The target is a Knr4/Smi1-like domain-containing protein from Actinomycetes.

Target sequence: MNQTAREFARLRSIIERELPDAAPFLPGASERELDRLATETGLVLPTDLRDLLRVSAGQDDPDQLNGPLNFHHFLTVDEMIEMHRMLTDVVGDLAEPVEQPACLRWTVWSESWLPFLAFQGDCYFLDLAPGELGTVGQVVSRPNVPDLGEPIAPSLAAFLARAADLVEAGRVKVEESTLVLLDLH

Starting minibinder sequence: MKKIMKELIEKFGLDTNQEDKLLERLLRFLAEGDDKKIKLIFYNFLPGGDQKKAEEALEFFKKKVKEEN

Backbone model:
Amino acid sequence: MNQTAREFARLRSIIERELPDAAPFLPGASERELDRLATETGLVLPTDLRDLLRVSAGQDDPDQLNGPLNFHHFLTVDEMIEMHRMLTDVVGDLAEPVEQPACLRWTVWSESWLPFLAFQGDCYFLDLAPGELGTVGQVVSRPNVPDLGEPIAPSLAAFLARAADLVEAGRVKVEESTLVLLDLH
Amino acid sequence: MKKIMKELIEKFGLDTNQEDKLLERLLRFLAEGDDKKIKLIFYNFLPGGDQKKAEEALEFFKKKVKEEN
């Protein structure tokens, strides 16, 4: 079992135990679905994202419930494509370059950002074209009125590991059917 | 039409320095009937906003555009 699958299994087990009413995780995506995600977004999917989506392609009915991680739910392939397209269309040309060197290359939005967790208009995304100090595939939190900080993990796999570690260490609060992860940022 | 953006900023605290670009998008999406995209704009630019406030801003925007016609 690859690292991403291991870390997700740890995190999923805790979510299902602590949040029994959370929306169920869907089965893994087919290779055709992964190819469609890449084609529709124009992005080269990181290996760890492919590994995650092969195990589980998001949660069923996440828009109606608080998601399990800081209110965010895991997006399905269709939701990832839709959110990428929506943000690109709606705010993509409002982005401005960030002065380098920095971890991020763009403000507001970029076609090279791929959301994988979302809550209302907020998301966590994989940054596939970072600034000079960043890492391809780094995880960034994008709140409303996007005030983008530093990357919170250098990869999806590292993000899942950190989330699982925080939960196992008791660095969480259970609020309104979510796990609020202390010290994630 | 710039008056509508000024009213949105005053009533809802819309946080943007790109008013003309946002207004152009809001009007385009309104003509297309795409309320989901309009709400996403408002969600992205309303400090402390949530989906309810984005819905209120959408309804206010529709009303103001109708009054200009």
């Amino acid at each position: 079992m690859n690292q991403t699958a291991r870390e997700f299994a740890r995190l999923r087990s805790i979510i299902e135990r602590e949040l029994p009413d959370a929306a169920p995780f869907l089965p893994g995506a087919s290779e055709r679905e992964l190819d469609r995600l890449a084609t529709e977004t124009g992005l080269v999917l990181p290996t760890d994202l492919r590994d995650l989506l092969r195990v589980s392609a998001g949660q069923d009915d996440p828009d109606q419930l608080n998601g399990p991680l800081n209110f965010h739910h895991f997006l399905t392939v269709d939701e990832m494509i839709e959110m990428h397209r929506m943000l690109t269309d709606v705010v993509g040309d409002l982005a401005e370059p960030v002065e380098q060197p920095a971890c991020l290359r763009w403000t507001v939005w970029s076609e090279s950002w791929l959301p994988f967790l979302a809550f209302q208009g907020d998301c966590y995304f994989l940054d596939l074209a970072p600034g000079e100090l960043g890492t391809v595939g780094q995880v960034v939190s994008r709140p409303n009125v996007p005030d983008l900080g530093e990357p919170i993990a250098p990869s999806l796999a590292a993000f899942l590991a950190r989330a699982a570690d925080l939960v196992e260490a008791g660095r969480v609060k259970v609020e309104e059917s979510t796990l609020v992860l202390l010290d994630l940022h | 039409m710039k008056k509508i953006m000024k009213e949105l900023i005053e009533k809802f605290g819309l946080d943007t320095n790109q008013e003309d670009k946002l207004l152009e998008r809001l009007l385009r999406f309104l003509a297309e009937g795409d309320d989901k995209k309009i709400k996403l704009i408002f969600y992205n630019f309303l400090p402390g906003g949530d989906q309810k406030k984005a819905e209120e801003a959408l309804e206010f925007f529709k009303k103001k555009v109708k009054e200009e016609n």

All structures and outcomes here are computed, and none has been confirmed by experiment.

## Variant 1: R25K and Q51F

Binder Arg25, in helix 2, salt-bridges target Asp93 and hydrogen-bonds to the Val90 backbone. Binder Gln51, in helix 4, rests against target Gln120. With R25K and Q51F, the complex is predicted to form more readily. Lys25 keeps both bonds, while Phe51 adds a backbone hydrogen bond to target Gln120 and contact with Gly121. Either mutation could be responsible, and both pass into the parent, the design on which the next variant is built.

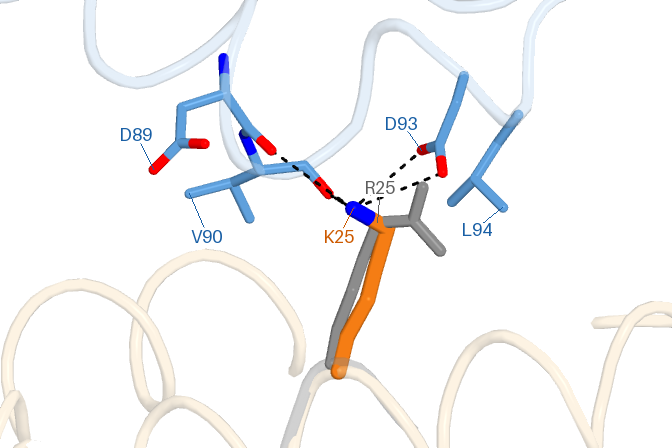
R25K, with the old side chain gray, the new one orange, and target Val90, Asp93 and Leu94 blue. Here and below, any dashes link polar atoms that lie close in one sampled model; a bond that most other predictions lack is treated as absent in the text.

## Variant 2: F29A and K36L

Binder Phe29 touches target Val90, while binder Lys36 pairs with target Glu82 and leans on Met86. Carrying F29A and K36L, the binder forms a far weaker predicted interaction than the parent. Neither replacement holds a steady contact, so this side of the target helix probably loses both nonpolar cover and charge pairing.

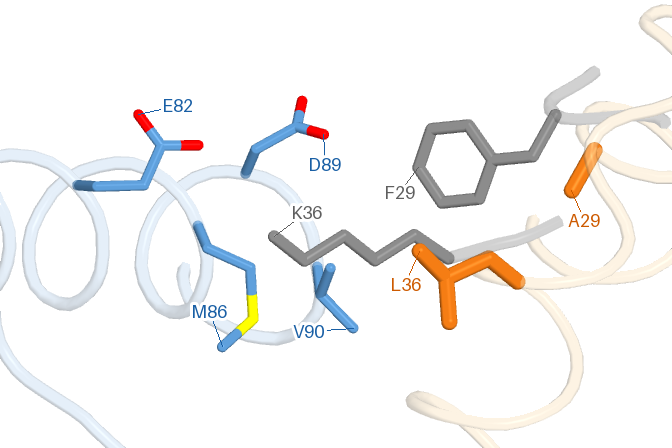
F29A and K36L beside target Glu82, Met86 and Val90.

## Variant 3: G49D

Gly49, in a binder loop, only grazes target Asn144. In this model, G49D appears to leave the binder worse at binding. The new carboxylate lies near target Asp122, suggesting repulsion between like charges.

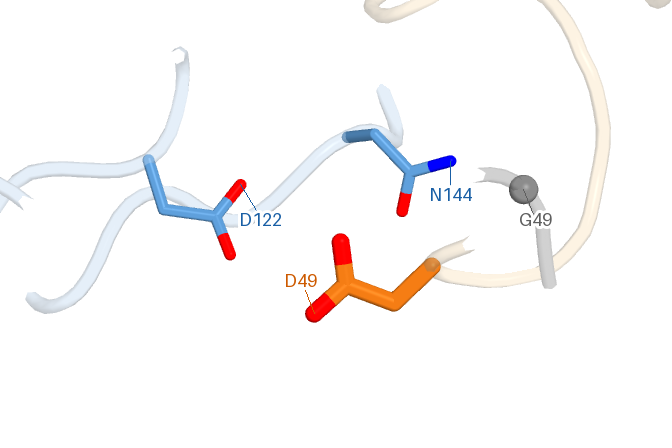
G49D near target Asp122 and Asn144, with the old binder laid onto the new pose.

## Variant 4: Q18V

Binder loop residue Gln18 lies against target Leu94 and hydrogen-bonds to its backbone. Q18V weakens predicted binding. Valine still touches Leu94, but its side chain cannot hydrogen-bond, which may explain the loss.

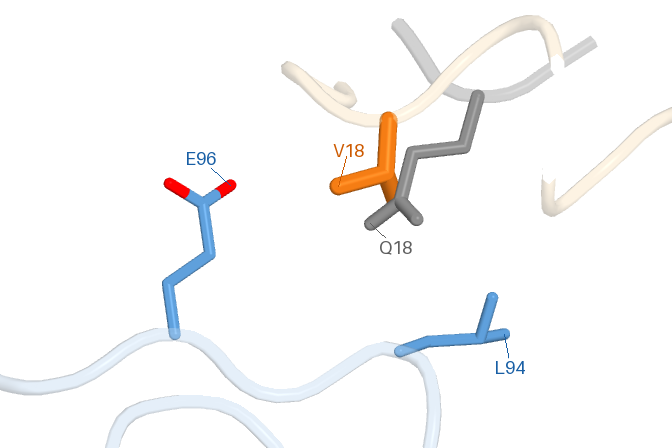
Q18V beside target Leu94 and Glu96.

## Variant 5: Q18M and K37I

Binder Gln18 bonds to target Leu94, and Lys37, in binder helix 3, lies across target Met86 and Val90. Computed binding strength with Q18M and K37I seems far lower than for the parent. The binder cannot be placed reliably, so there are no contacts to explain the drop.

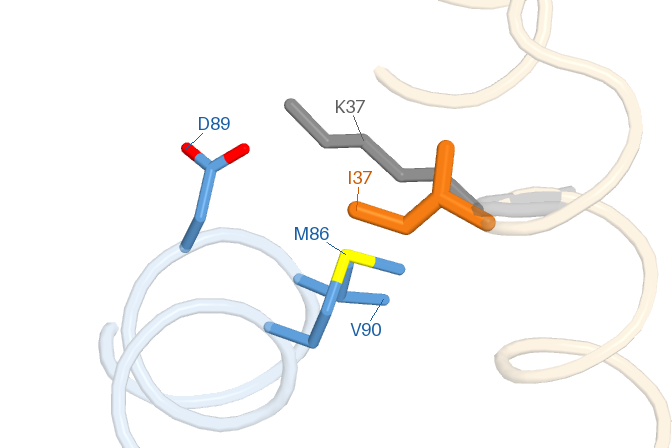
K37I near target Met86, Asp89 and Val90, with the variant laid onto the parent's pose.

## Variant 6: L46V

Leu46, in the loop after binder helix 3, hydrogen-bonds through its backbone to target Asn144. The bottom line on L46V is improved predicted binding. Val46 makes the same bond, so the contacts do not explain the gain, though a beta-branched residue might steady the loop. L46V joins the parent.

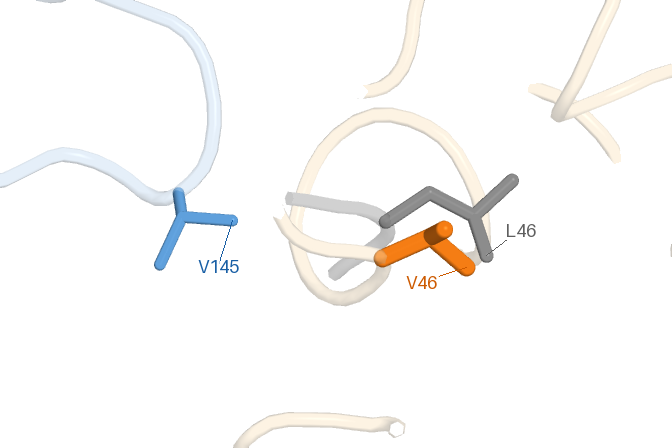
L46V beside target Val145.

## Variant 7: K25Y and F51Q

Binder Lys25 bonds to target Asp93 and the Val90 backbone, while binder Phe51 meets target Gln120. If the binder undergoes K25Y and F51Q, the complex is expected to form far less readily. Tyr25 hydrogen-bonds to Asp93 but gives up the salt bridge and the hold on Val90; Gln51 still touches Gln120. The lost charge is a plausible cause, though F51Q may contribute.

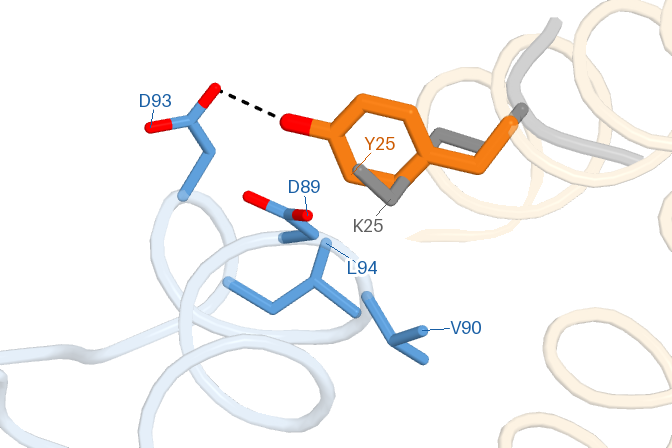
K25Y beside target Val90, Asp93 and Leu94.

## Variant 8: N44Y and F51S

Asn44, in binder helix 3, touches target Val91 and hydrogen-bonds to Arg142. Binder Phe51 rests on target Gln120. With N44Y and F51S, the modelled interaction is weaker than the parent's. Tyr44 additionally reaches target Leu87 and Val108, and Ser51 hydrogen-bonds to Gln120, but binder Tyr43 loses its bonds to target Asp122 and Asn144. The bulky new ring may gain contacts at its neighbor's expense.

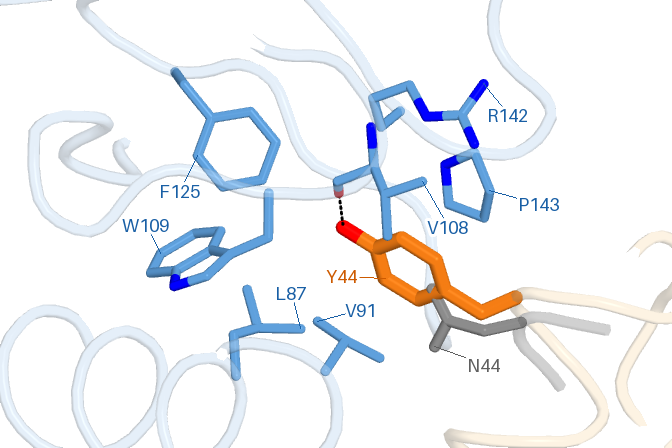
N44Y among target Leu87, Val91, Val108 and Arg142.

## Variant 9: Q18R and D50N

Binder Gln18 holds target Leu94, while binder loop residue Asp50 just brushes target Gln120. In this model, Q18R and D50N leave binding about the same, and neither is kept. Arg18 preserves the Leu94 contacts and adds a salt bridge to target Glu96, while Asn50 stays marginal. The new bridge may merely repay the cost of shedding water.

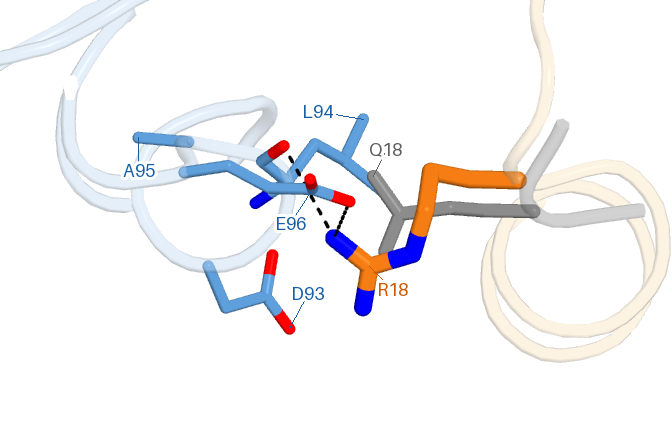
Q18R beside target Leu94 and Glu96.

## Variant 10: F29W

Phe29, in binder helix 2, sits against target Val90. F29W has essentially no effect on predicted binding, so the parent stands. Tryptophan touches the same residue, and its larger ring apparently finds nothing more to cover.

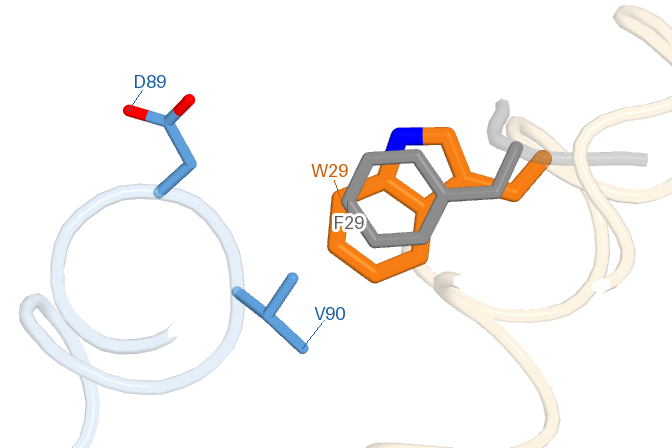
F29W beside target Asp89 and Val90.

## Variant 11: K21N

Lys21, in binder helix 2, lies along target Leu94 and hydrogen-bonds to the Asp93 backbone. Predicted binding strength for K21N seems lower than for the parent. Asn21 loses the bond and scarcely reaches Leu94, probably because it is too short.

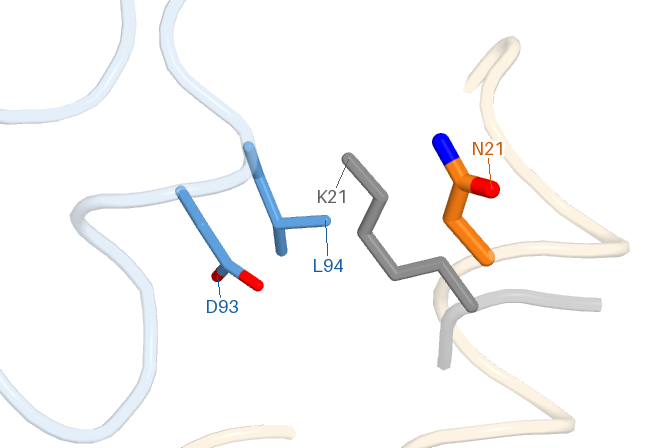
K21N beside target Asp93 and Leu94.

## Variant 12: Y43R

Tyr43, in binder helix 3, nestles against target Gln120, Gly121 and Asn144, with hydrogen bonds to Asp122 and Asn144. The verdict on Y43R is far poorer predicted binding. Arg43 salt-bridges Asp122 but leaves Gln120 and Gly121, and binder Val46 loses its bond to Asn144. Charge pairing seems a poor substitute for the ring's fit.

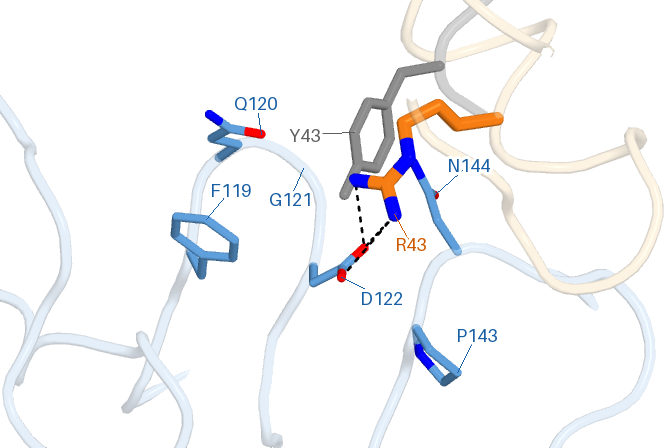
Y43R among target Gln120, Gly121, Asp122 and Asn144.

## Variant 13: D15Q and F51W

Binder loop residue Asp15 touches target Val145, and binder Phe51 touches target Gln120. With D15Q and F51W, the complex is predicted to form more readily. Both contacts persist, and Trp51 makes a backbone hydrogen bond to Gln120 that Phe51 shows only in some models. The larger ring may settle this segment, although D15Q could matter as much. Both enter the parent.

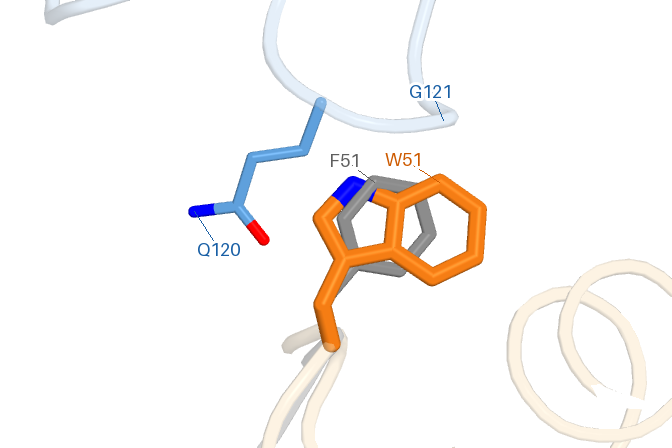
F51W beside target Gln120 and Gly121.

## Variant 14: G49D and W51Q

In this parent, binder Gly49 and Trp51 make backbone hydrogen bonds to target Asn144 and Gln120, respectively. Carrying G49D and W51Q, the binder forms a weaker predicted interaction. Both bonds vanish, and the replacements only skim the target. This segment may depend on glycine's flexibility, the aromatic ring, or both.

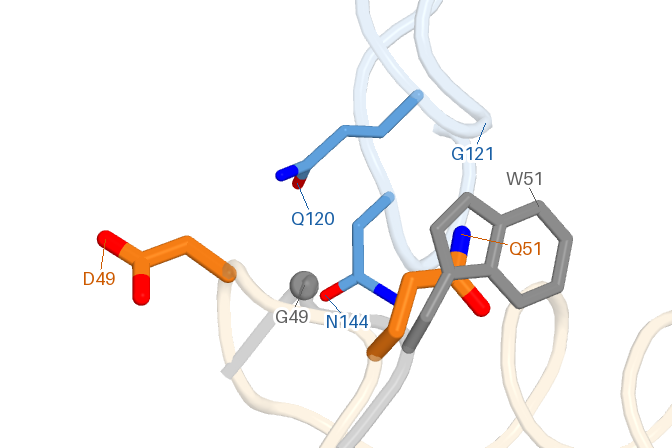
G49D and W51Q near target Gln120, Gly121 and Asn144.

## Variant 15: K21R and V46L

Binder Lys21 engages target Asp93 and Leu94, and the binder's Val46 backbone bonds to target Asn144. In this model, K21R and V46L appear to leave the binder far worse at binding. Both positions keep their hydrogen bonds, yet binder Gly49 and Trp51 lose theirs. Leucine may shift the loop, consistent with variant 6, but arginine's share is unknown.

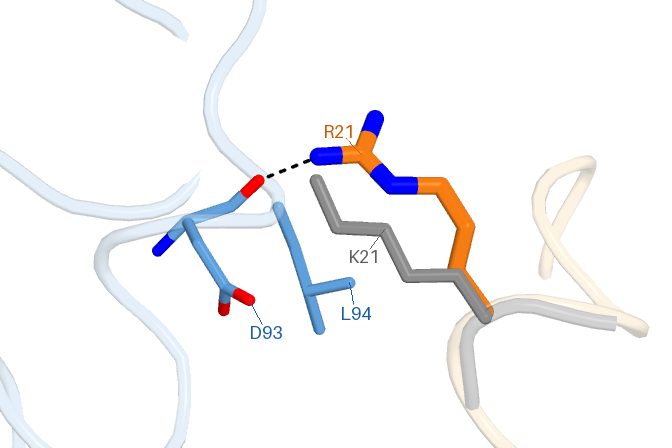
K21R beside target Asp93 and Leu94.

## Variant 16: Y43R

Binder Tyr43 now also hydrogen-bonds to the backbone of target Gly121, alongside its bonds to Asp122 and Asn144. Y43R greatly weakens predicted binding. Arg43 pairs with Asp122 and bonds to the target's Gln120 backbone, but abandons Gly121 and Asn144, again suggesting that shape matters more here than charge.

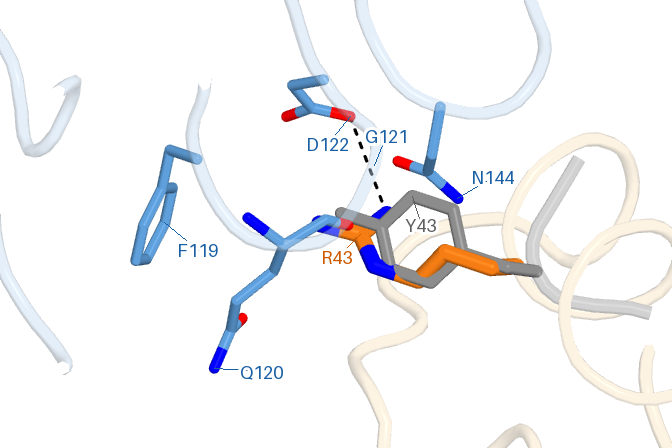
Y43R among target Phe119, Gln120, Gly121, Asp122 and Asn144.

## Variant 17: Y43R and V46L

Binder Tyr43 spans target Gln120 to Asp122 and, like binder Val46, bonds through its backbone to target Asn144. Computed binding strength with Y43R and V46L seems far lower than for the parent. Arg43 salt-bridges Asp122 and Leu46 keeps its bond, but binder Gly49 and Trp51 lose theirs. Variant 16 suggests that losing the tyrosine is enough to account for a large drop.

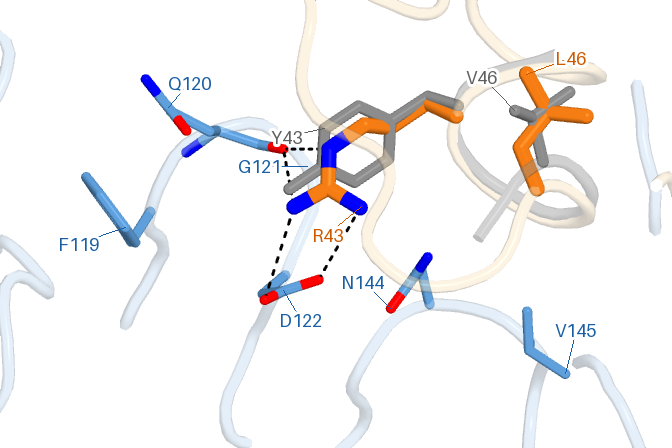
Y43R and V46L near target Gln120, Asp122, Asn144 and Val145.

## What the predictions favor

The best design is variant 13, which carries D15Q, R25K, L46V and Q51W relative to the start and is predicted to bind far better.

Final sequence: MKKIMKELIEKFGLQTNQEDKLLEKLLRFLAEGDDKKIKLIFYNFVPGGDWKKAEEALEFFKKKVKEEN

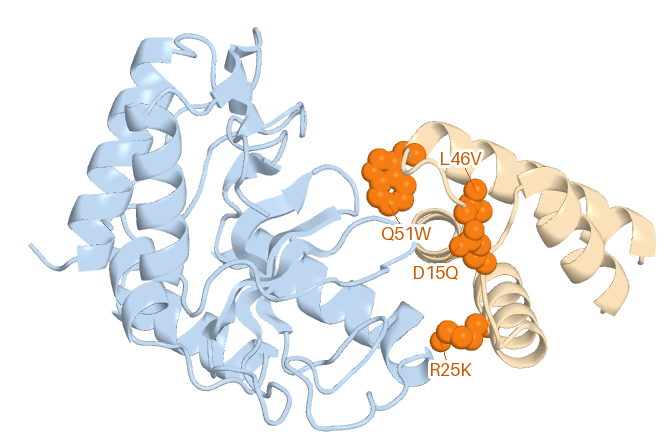
The final complex, with the target pale blue, the binder pale orange, and side chains that differ from the start as orange spheres.

Along the target's helical surface from Glu82 to Leu94, the predictions favor nonpolar cover edged by long polar side chains. Binder position 29 accepts phenylalanine or tryptophan, while Leu40, Ile41 and Phe45 supply packing that no variant tests. Binder positions 21 and 25 do best with lysine, and position 18 with a side chain that can hydrogen-bond to the target backbone.

Around target Gln120, Asp122 and Asn144, they favor binder Tyr43, Val46 and Gly49, probably with a compact Asn44 and an aromatic residue at 51. The preferences at 25, 44 and 51 rest only on paired mutations.

The predictions argue against arginine at binder position 43, aspartate at 49, and shorter side chains at 18 or 21. Less certainly, they disfavor removing the ring at 29 or replacing Lys36 or Lys37 with nonpolar residues. Against this target, a new contact seems not worth making if it dislodges an existing hydrogen-bond network.